Biochemist: The target is a pyridoxamine 5'-phosphate oxidase N-terminal domain-containing protein from Actinomycetes: MTAPTLPEVSQAIGDLLRQEEIATLATIDDDGAPSASTMHIAADGFSVYVHTFTYNRKYTEMLTEPRVSYAVAHLGSYEERFQVYSLQVKGRAKLLTDPADIGRAVQVSTEQFPWLADTSMYDNIKTPDDYSQQVFFRIDPISALWTDNRVRLLWRTILEFTPDGSSATTMRPYDEVVGRRTAQH

The starting binder is a nanobody, numbered sequentially along its chain: QVQLVESGGGLVQAGDSLRLACAASGITLNKAEVGWFRQAPGKEREYIARIVFKVDVAYYADSVKGRYTISRDNAKNTAYLQMNSLKPEDTANYYCAAIKLTDEYRPGGEYDYWGQGTQVTVSS

The two are predicted to dock like this:
């Protein structure tokens, strides 16, 4: 069985991000401890939009420490329980303030979540003078761990991304990275 | 129990400046979002500004942008609204409001705590 190429892995990652609605987001709290949140994500290439409120702790957490991580996985039926594929992303969160960037986030989110057409979820973001506590962050990927049991059990690769997060540039076997990590104490 | 008390209102001339204060007890403003609202006679309450002090990120309505500035004194647990170049249209009862930072979704973007208001009157 031939290992997937970088373009094939990149496609599979993109497909997972468009397929799954929910990610677990990890942020850093005031005490330097991890916080975890369940978030809807909407994918724009390899970047994701997350929606939150200015009064949520994660708003201040991501503004204080923009280095975040999130995880997304796909698990099918019980019969396919070993066919898990998953992504762990280390990324950088950016609060969207430019109306064009906000408009893009709304467009992408609405396309990925058709049920948003039946709600007023983003109405307050759309008008500049309206009171609104609703905001978007864009999380751009820095690196990712891709695990794909469809290739073989625990087949894993580490990806690095361009500075703007628009494409993956390298792919390295997980075992090579793990060996280097264990030497860094 | 949380209390917010506005002060610093009064009668001023067009073009003058005025600083409102919002003294808080029972809530630490550095762990809150603070909003400023105003209500002119016969009109609905108008959002004018908000800040999340922990990250010092503020938003201003277009009607006051460039003229109003939010600041704070953490030692006094007090937020301020500096209002410059006042116009007769700024005449209103001014309110501060606060919500503790939380992970809970709050529909409608409501603030939990409100002051009683302080009157600002700008004569021409």
């Amino acid at each position: 069985m031939t290992a997937p190429t970088l373009p094939e892995v990149s496609q599979a990652i993109g497909d997972l991000l468009r397929q799954e609605e929910i990610a677990t987001l990890a942020t850093i709290d005031d005490d330097g401890a991890p916080s975890a949140s369940t978030m809807h994500i909407a994918a724009d290439g390899f970047s994701v939009y997350v929606h939150t409120f200015t009064y949520n702790r994660k708003y201040t957490e991501m503004l204080t420490e923009p280095r975040v991580s999130y995880a997304v996985a796909h698990l099918g039926s019980y019969e396919e329980r070993f066919q898990v594929y998953s992504l762990q992303v280390k990324g950088r969160a950016k609060l969207l303030t430019d109306p064009a960037d906000i408009g893009r986030a709304v467009q992408v989110s609405t396309e990925q979540f058709p049920w948003l057409a039946d709600t007023s979820m983003y109405d307050n973001i759309k008008t500049p003078d309206d009171y609104s506590q609703q905001v978007f962050f864009r999380i751009d990927p820095i690196s990712a761990l891709w695990t794909d049991n469809r290739v073989r059990l625990l087949w894993r690769t580490i990806l690095e991304f361009t500075p703007d997060g628009s494409s993956a540039t390298t792919m390295r076997p997980y075992d090579e990275v793990v060996g280097r990590r264990t030497a860094q104490h | 129990q949380v209390q917010l008390v506005e002060s610093g209102g009064g009668l001023v001339q067009a073009g003058d400046s005025l600083r409102l204060a919002c003294a808080a007890s029972g809530i630490t403003l550095n762990k809150a979002e603070v909003g400023w609202f105003r209500q002119a006679p016969g009109k609905e309450r108008e959002y004018i500004a908000r800040i999340v002090f922990k990250v010092d990120v503020a938003y201003y309505a277009d009607s006051v942008k460039g003229r109003y500035t939010i600041s704070r004194d953490n030692a006094k647990n007090t937020a301020y609204l500096q209002m410059n170049s006042l116009k007769p249209e700024d005449t209103a009862n001014y309110y501060c409001a606060a919500i503790k930072l939380t992970d809970e979704y709050r529909p409608g973007g409501e603030y939990d705590y409100w002051g009683q208001g302080t009157q600002v009157t700008v004569s021409s």

Where does it sit?

Structural biologist: Against the target's T54 to N56 loop, the helix that follows, and a second loop around Y131 and Q133. The structures and every gain or loss in binding are computed, with no measurement to confirm them.

Biochemist: What does the binder mutant E104D/Y111F do?

Structural biologist: In CDR3, E104 hydrogen-bonds through its backbone to target N56, and Y111 grazes target Q133. The pair is predicted to be tolerated, and the starting sequence remains the template for further mutations. D104 keeps the backbone bond and F111 rests against target Y131 and Q133, while binder E33 loses a bond to the target's Y55 backbone. These small changes may cancel.

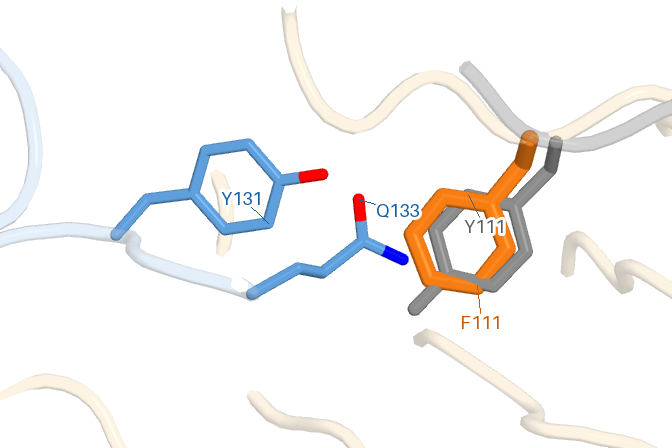
Y111F beside target Y131 and Q133, with the old side chain gray, the new one orange and target residues blue. Dashes in these pictures mark polar contacts in a single prediction; a bond that most other predictions lack is treated as absent in the text.

Biochemist: And I99L/Y111F?

Structural biologist: I99, also in CDR3, lies against target Y55, with Y111 again skimming Q133. This comes out level in the prediction, so the template stays. Both replacements keep those contacts, probably because they preserve size and much of the chemistry.

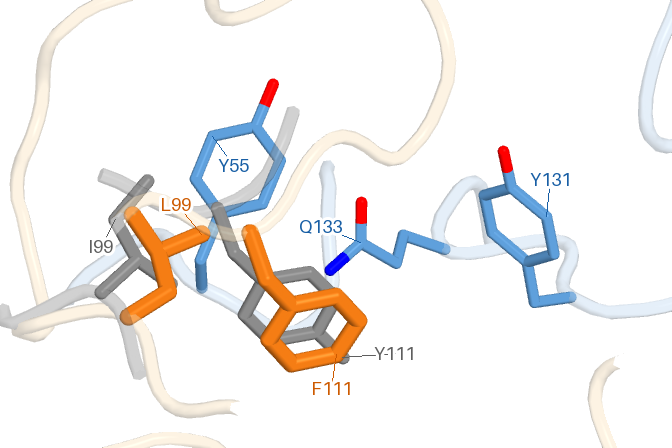
I99L/Y111F with target Y55, Y131 and Q133.

Biochemist: What about V57K/L101I?

Structural biologist: V57 in CDR2 brushes target Y59 and L63, and L101 in CDR3 leans on target Y55. The mutant is predicted to be advantageous and becomes the template. K57 only grazes target Y59 and L95, while I101 contacts both Y55 and R57 of the target. Isoleucine's branching may fit there better, but either mutation could be responsible.

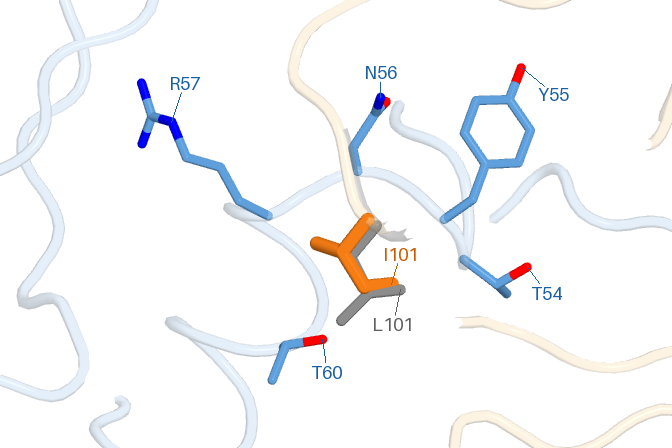
L101I near target Y55, N56 and R57.

Biochemist: How does R50T/V52T fare?

Structural biologist: In CDR2, R50 bonds to the target's S132 backbone and touches Q133, while V52 sits against target T54 and Y59. The pair comes out far behind in the prediction, with no reliable placement on the target. Threonine lacks arginine's reach and charge and is more polar than valine, so either change could hurt.

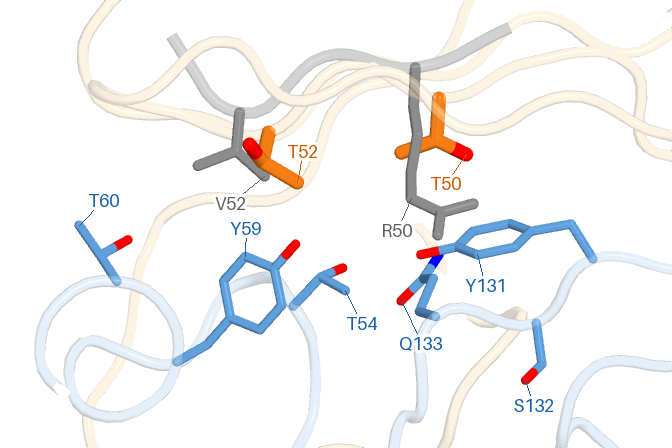
R50T/V52T with target T54, Y59, S132 and Q133.

Biochemist: What happens with T102V/E104L?

Structural biologist: T102 in CDR3 touches target Y55, and its backbone bonds to Y55, N56 and R57. E104's backbone also bonds to target N56. This is predicted to be severely damaging, and the binding position becomes uncertain. Two hydrophobic replacements might disturb the loop shape that aligns those backbone bonds.

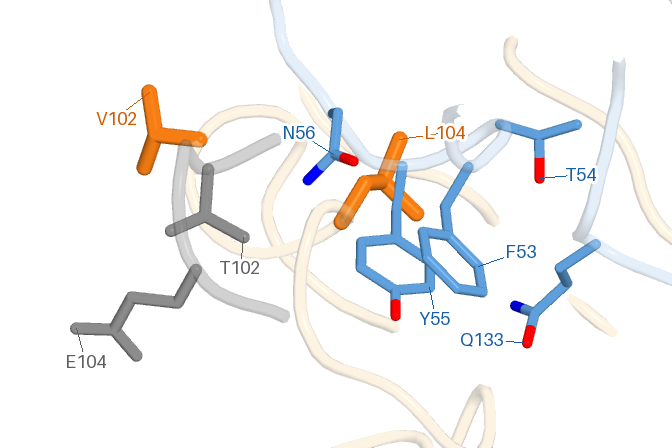
T102V/E104L laid onto the template's pose, near target Y55 and N56.

Biochemist: And V55I/G109L?

Structural biologist: V55 in CDR2 meets T60 and L63 on the target helix, and G109 in CDR3 hardly reaches target Q133. The mutant comes out behind in the prediction. I55 keeps the helix contacts and L109 settles against Q133, while E33's bond to the target backbone disappears. The contacts don't clearly explain the setback.

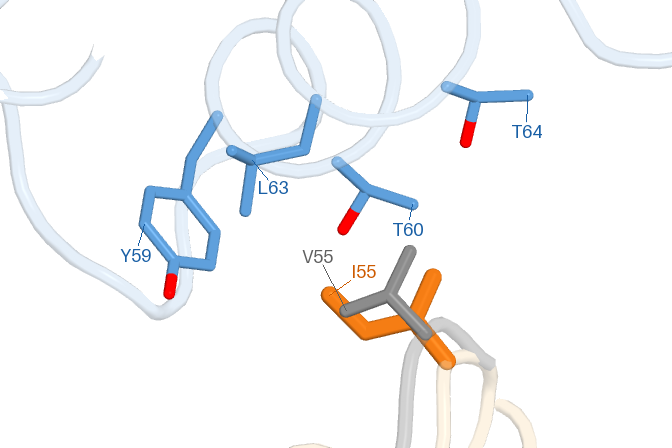
V55I beside target T60 and L63.

Biochemist: What does R106P do by itself?

Structural biologist: R106 in CDR3 lies against target Y55 and bonds to it through its own backbone. Proline is predicted to be highly damaging. It merely grazes target F53, and binder Y105 loses its contact with F53. Proline has no backbone NH and restricts the chain, so it probably disrupts both the bond and the neighboring loop.

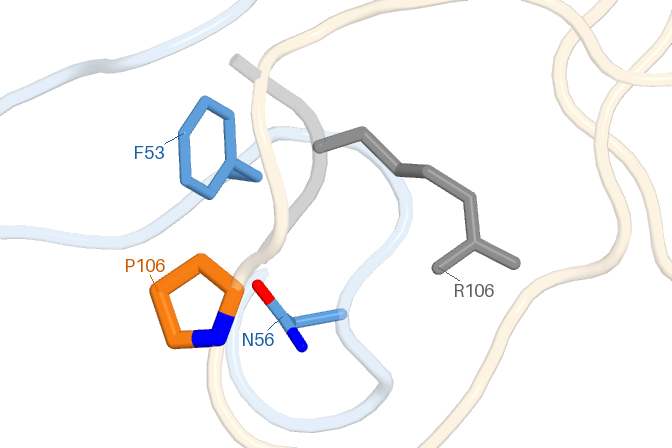
R106P near target F53 and N56, with the old binder laid onto the new pose.

Biochemist: And the combination R106P/Y111F?

Structural biologist: In this template, R106 holds target Y55, while Y111 touches and hydrogen-bonds to target Q133. The prediction puts this far behind, without a dependable pose. Phenylalanine removes a hydroxyl, but the proline alone seems enough to explain it.

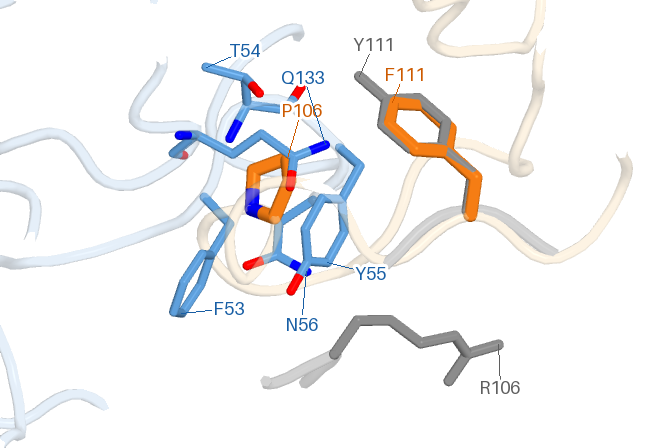
R106P/Y111F laid onto the template's pose, near target Y55 and Q133.

Biochemist: What about Y59N/Y111T?

Structural biologist: The binder's Y59, in CDR2, rests on target D130, and Y111 bonds to target Q133. The pair is predicted to be damaging. Neither replacement keeps a stable contact, presumably because both are too short to span the gaps the rings fill.

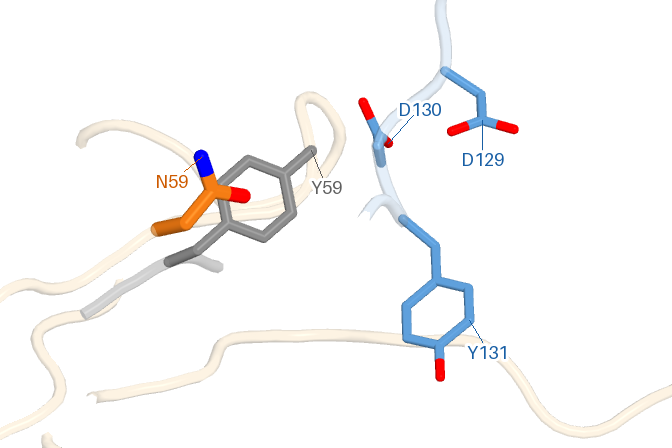
Y59N with target D129, D130 and Y131.

Biochemist: How does E33S/V55I come out?

Structural biologist: E33 in CDR1 hydrogen-bonds to target T54, Q133 and the Y55 backbone, and binder V55 meets the helix. It comes out far behind in the prediction, with no trustworthy pose. Serine is probably too short to link the two target loops, though V55I may contribute.

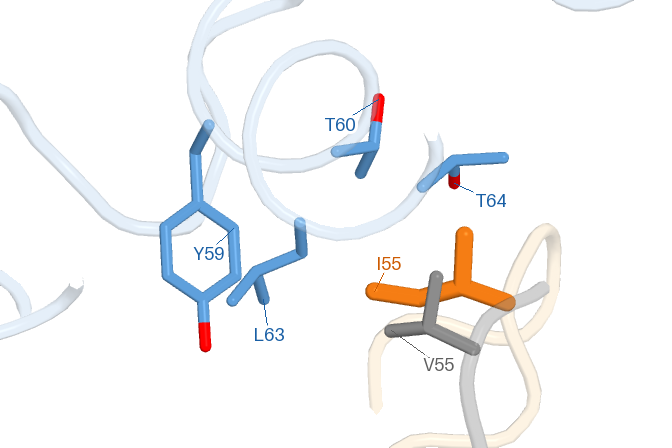
V55I with target Y59, T60, L63 and T64.

Biochemist: And V55L alone?

Structural biologist: The valine contacts target T60 and L63, and replacing it is predicted to be damaging. Leucine keeps both and adds target Y59, while E33 loses its bond to the target backbone. Extra bulk may nudge the binder out of place, which would also fit both mutants containing V55I.

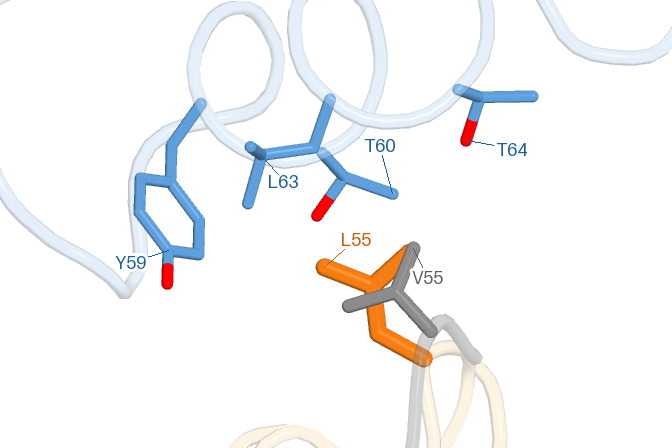
V55L beside target Y59, T60 and L63.

Biochemist: What does I99L/G109M do?

Structural biologist: I99 lies on target Y55, and G109 just brushes target Q133. This comes out ahead in the prediction and becomes the template. L99 keeps Y55, while M109 lies across target Y131 and Q133 and bonds to Q133 through its backbone. Flexible methionine may suit that surface, although neither mutation is isolated. Some hydrogen bonds disappear, including E33's to the target backbone, so that loss alone is unlikely to explain the earlier setbacks.

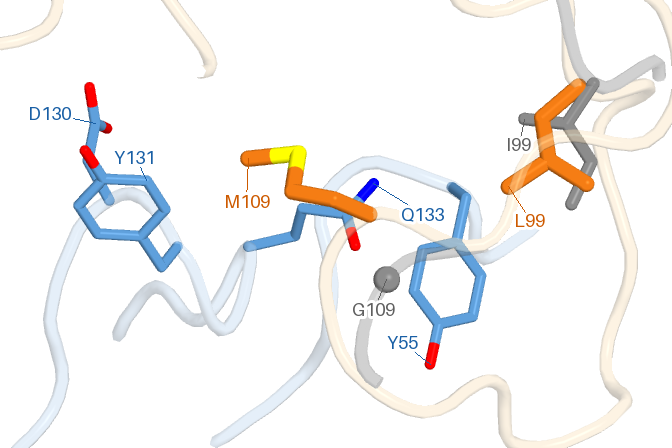
I99L/G109M near target Y55, Y131 and Q133, with the old binder laid onto the new pose.

Biochemist: What about G108P?

Structural biologist: G108 in CDR3 makes only glancing contact with target Y131 and Q133. Proline is predicted to be advantageous and joins the template. Its ring sits against Y131, although binder D103 loses a bond to the target's R57 backbone. It likely helps by adding nonpolar contact and stiffening the loop.

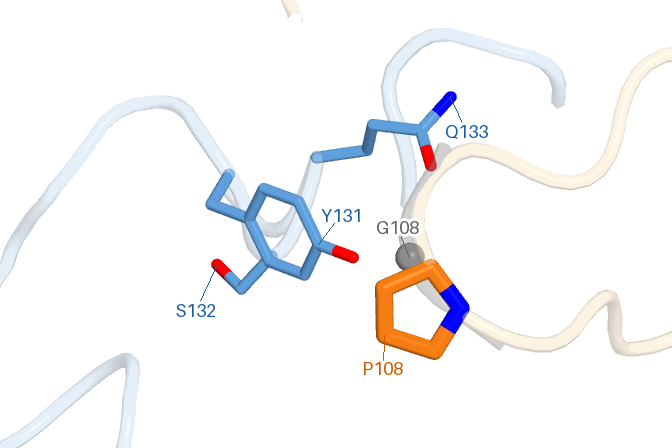
G108P with target Y131, S132 and Q133.

Biochemist: And V52R?

Structural biologist: V52 nestles against target T54 and Y59. Arginine is predicted to be very damaging, leaving no convincing pose. A long, charged side chain probably cannot fit the space valine occupies.

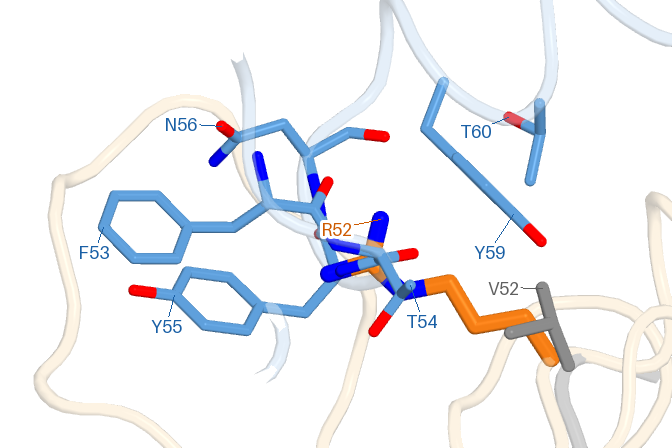
V52R laid onto the template's pose, near target T54 and Y59.

Biochemist: How does R50N/Y105K fare?

Structural biologist: R50 now forms a salt bridge with target D130, bonds to its backbone and to T54, and touches Q133. Y105 in CDR3 rests on target F53. The mutant falls far behind in the prediction and cannot be placed reliably. Losing the charge pair, the aromatic contact or both could account for it.

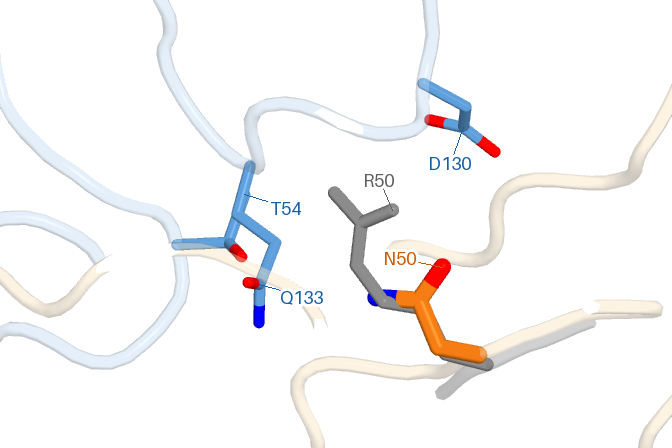
R50N laid onto the template's pose, near target T54, D130 and Q133.

Biochemist: What happens with E33G/Y111Q?

Structural biologist: E33 bonds to target T54 and Q133, while Y111 now only skims Q133. This is predicted to be severely damaging, with the pose unresolved. Glycine cannot supply those side-chain bonds, a plausible cause that echoes E33S, though both mutants carry a second mutation.

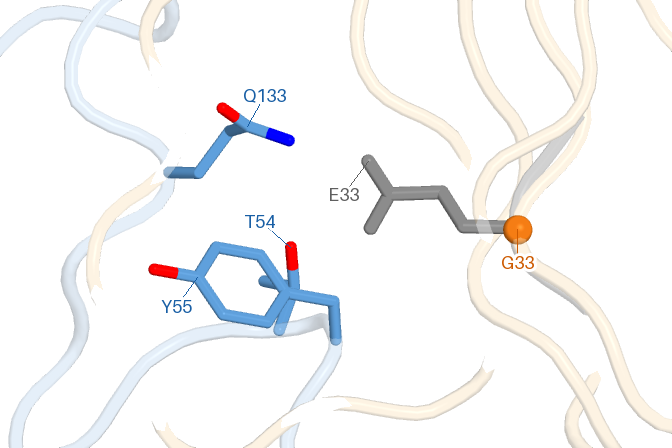
E33G laid onto the template's pose, near target T54, Y55 and Q133.

Biochemist: And R50T on its own?

Structural biologist: R50 links target T54 and D130. Threonine comes out far behind in the prediction. It touches target Y131 instead, while binder Y47 loses its bond to D130 and binder Y59 loses interactions with target T54 and Y59. Arginine's reach and charge therefore seem to organize this side of the interface.

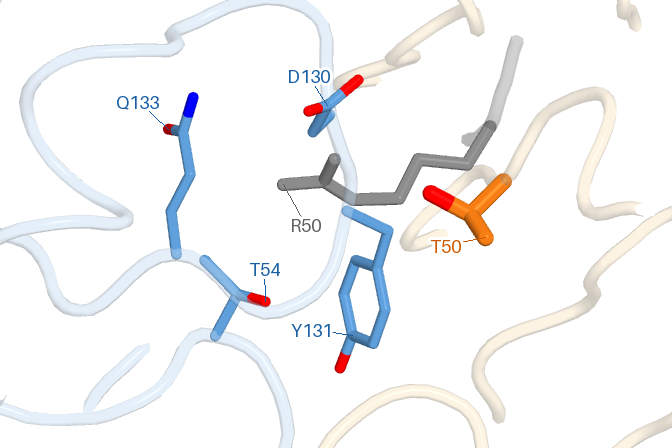
R50T with target T54, D130, Y131 and Q133.

Biochemist: What about T102V/D103K?

Structural biologist: T102's backbone bonds to target Y55 and N56, and its neighbor D103 forms a salt bridge with target R57. The pair is predicted to be strongly damaging, and no clear pose emerges. Lysine would probably repel R57, but T102V also appears in another mutant that falls far behind, so the cause stays open.

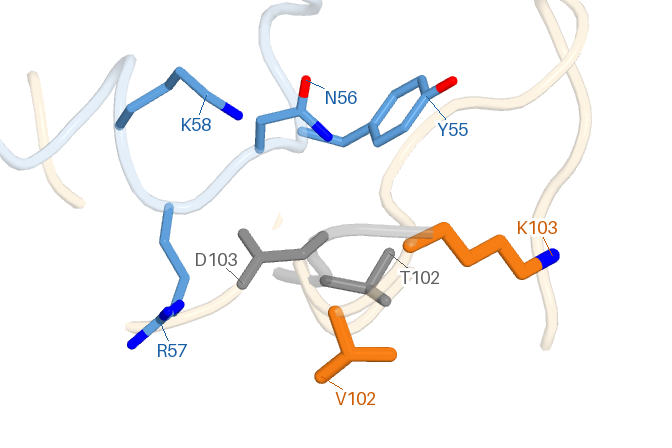
T102V/D103K laid onto the template's pose, near target Y55, N56 and R57.

Biochemist: Which design is best overall?

Structural biologist: The template carrying V57K/I99L/L101I/G108P/G109M comes out far ahead of the start in the prediction, with a confidently modelled interface. Its sequence is: QVQLVESGGGLVQAGDSLRLACAASGITLNKAEVGWFRQAPGKEREYIARIVFKVDKAYYADSVKGRYTISRDNAKNTAYLQMNSLKPEDTANYYCAALKITDEYRPPMEYDYWGQGTQVTVSS

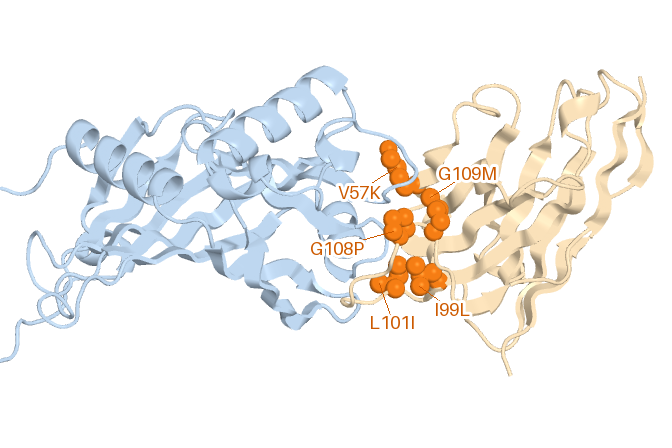
The whole final complex, with the target pale blue, the binder pale orange and side chains that differ from the start as orange spheres.

Biochemist: So what does this target want from a binder?

Structural biologist: The predictions favor long polar side chains linking its two loops: binder R50 to target T54 and D130, and probably binder E33 to target T54 and Q133. Against the helix they favor compact valines at binder positions 52 and 55.

In CDR3, the favored design surrounds target Y55 with L99, I101, T102 and R106, pairs acidic D103 with target R57, and sets aromatic Y105 on target F53. Nonpolar P108 and M109 cover target Y131, though only the proline's benefit is isolated.

The predictions argue against shortening binder R50, enlarging V52 or V55, and putting proline at 106, where the backbone bonds to the target. Less certainly, because the mutations come in pairs, they also discourage trimming binder E33 or Y59, replacing T102 with valine, and reversing the charge of D103.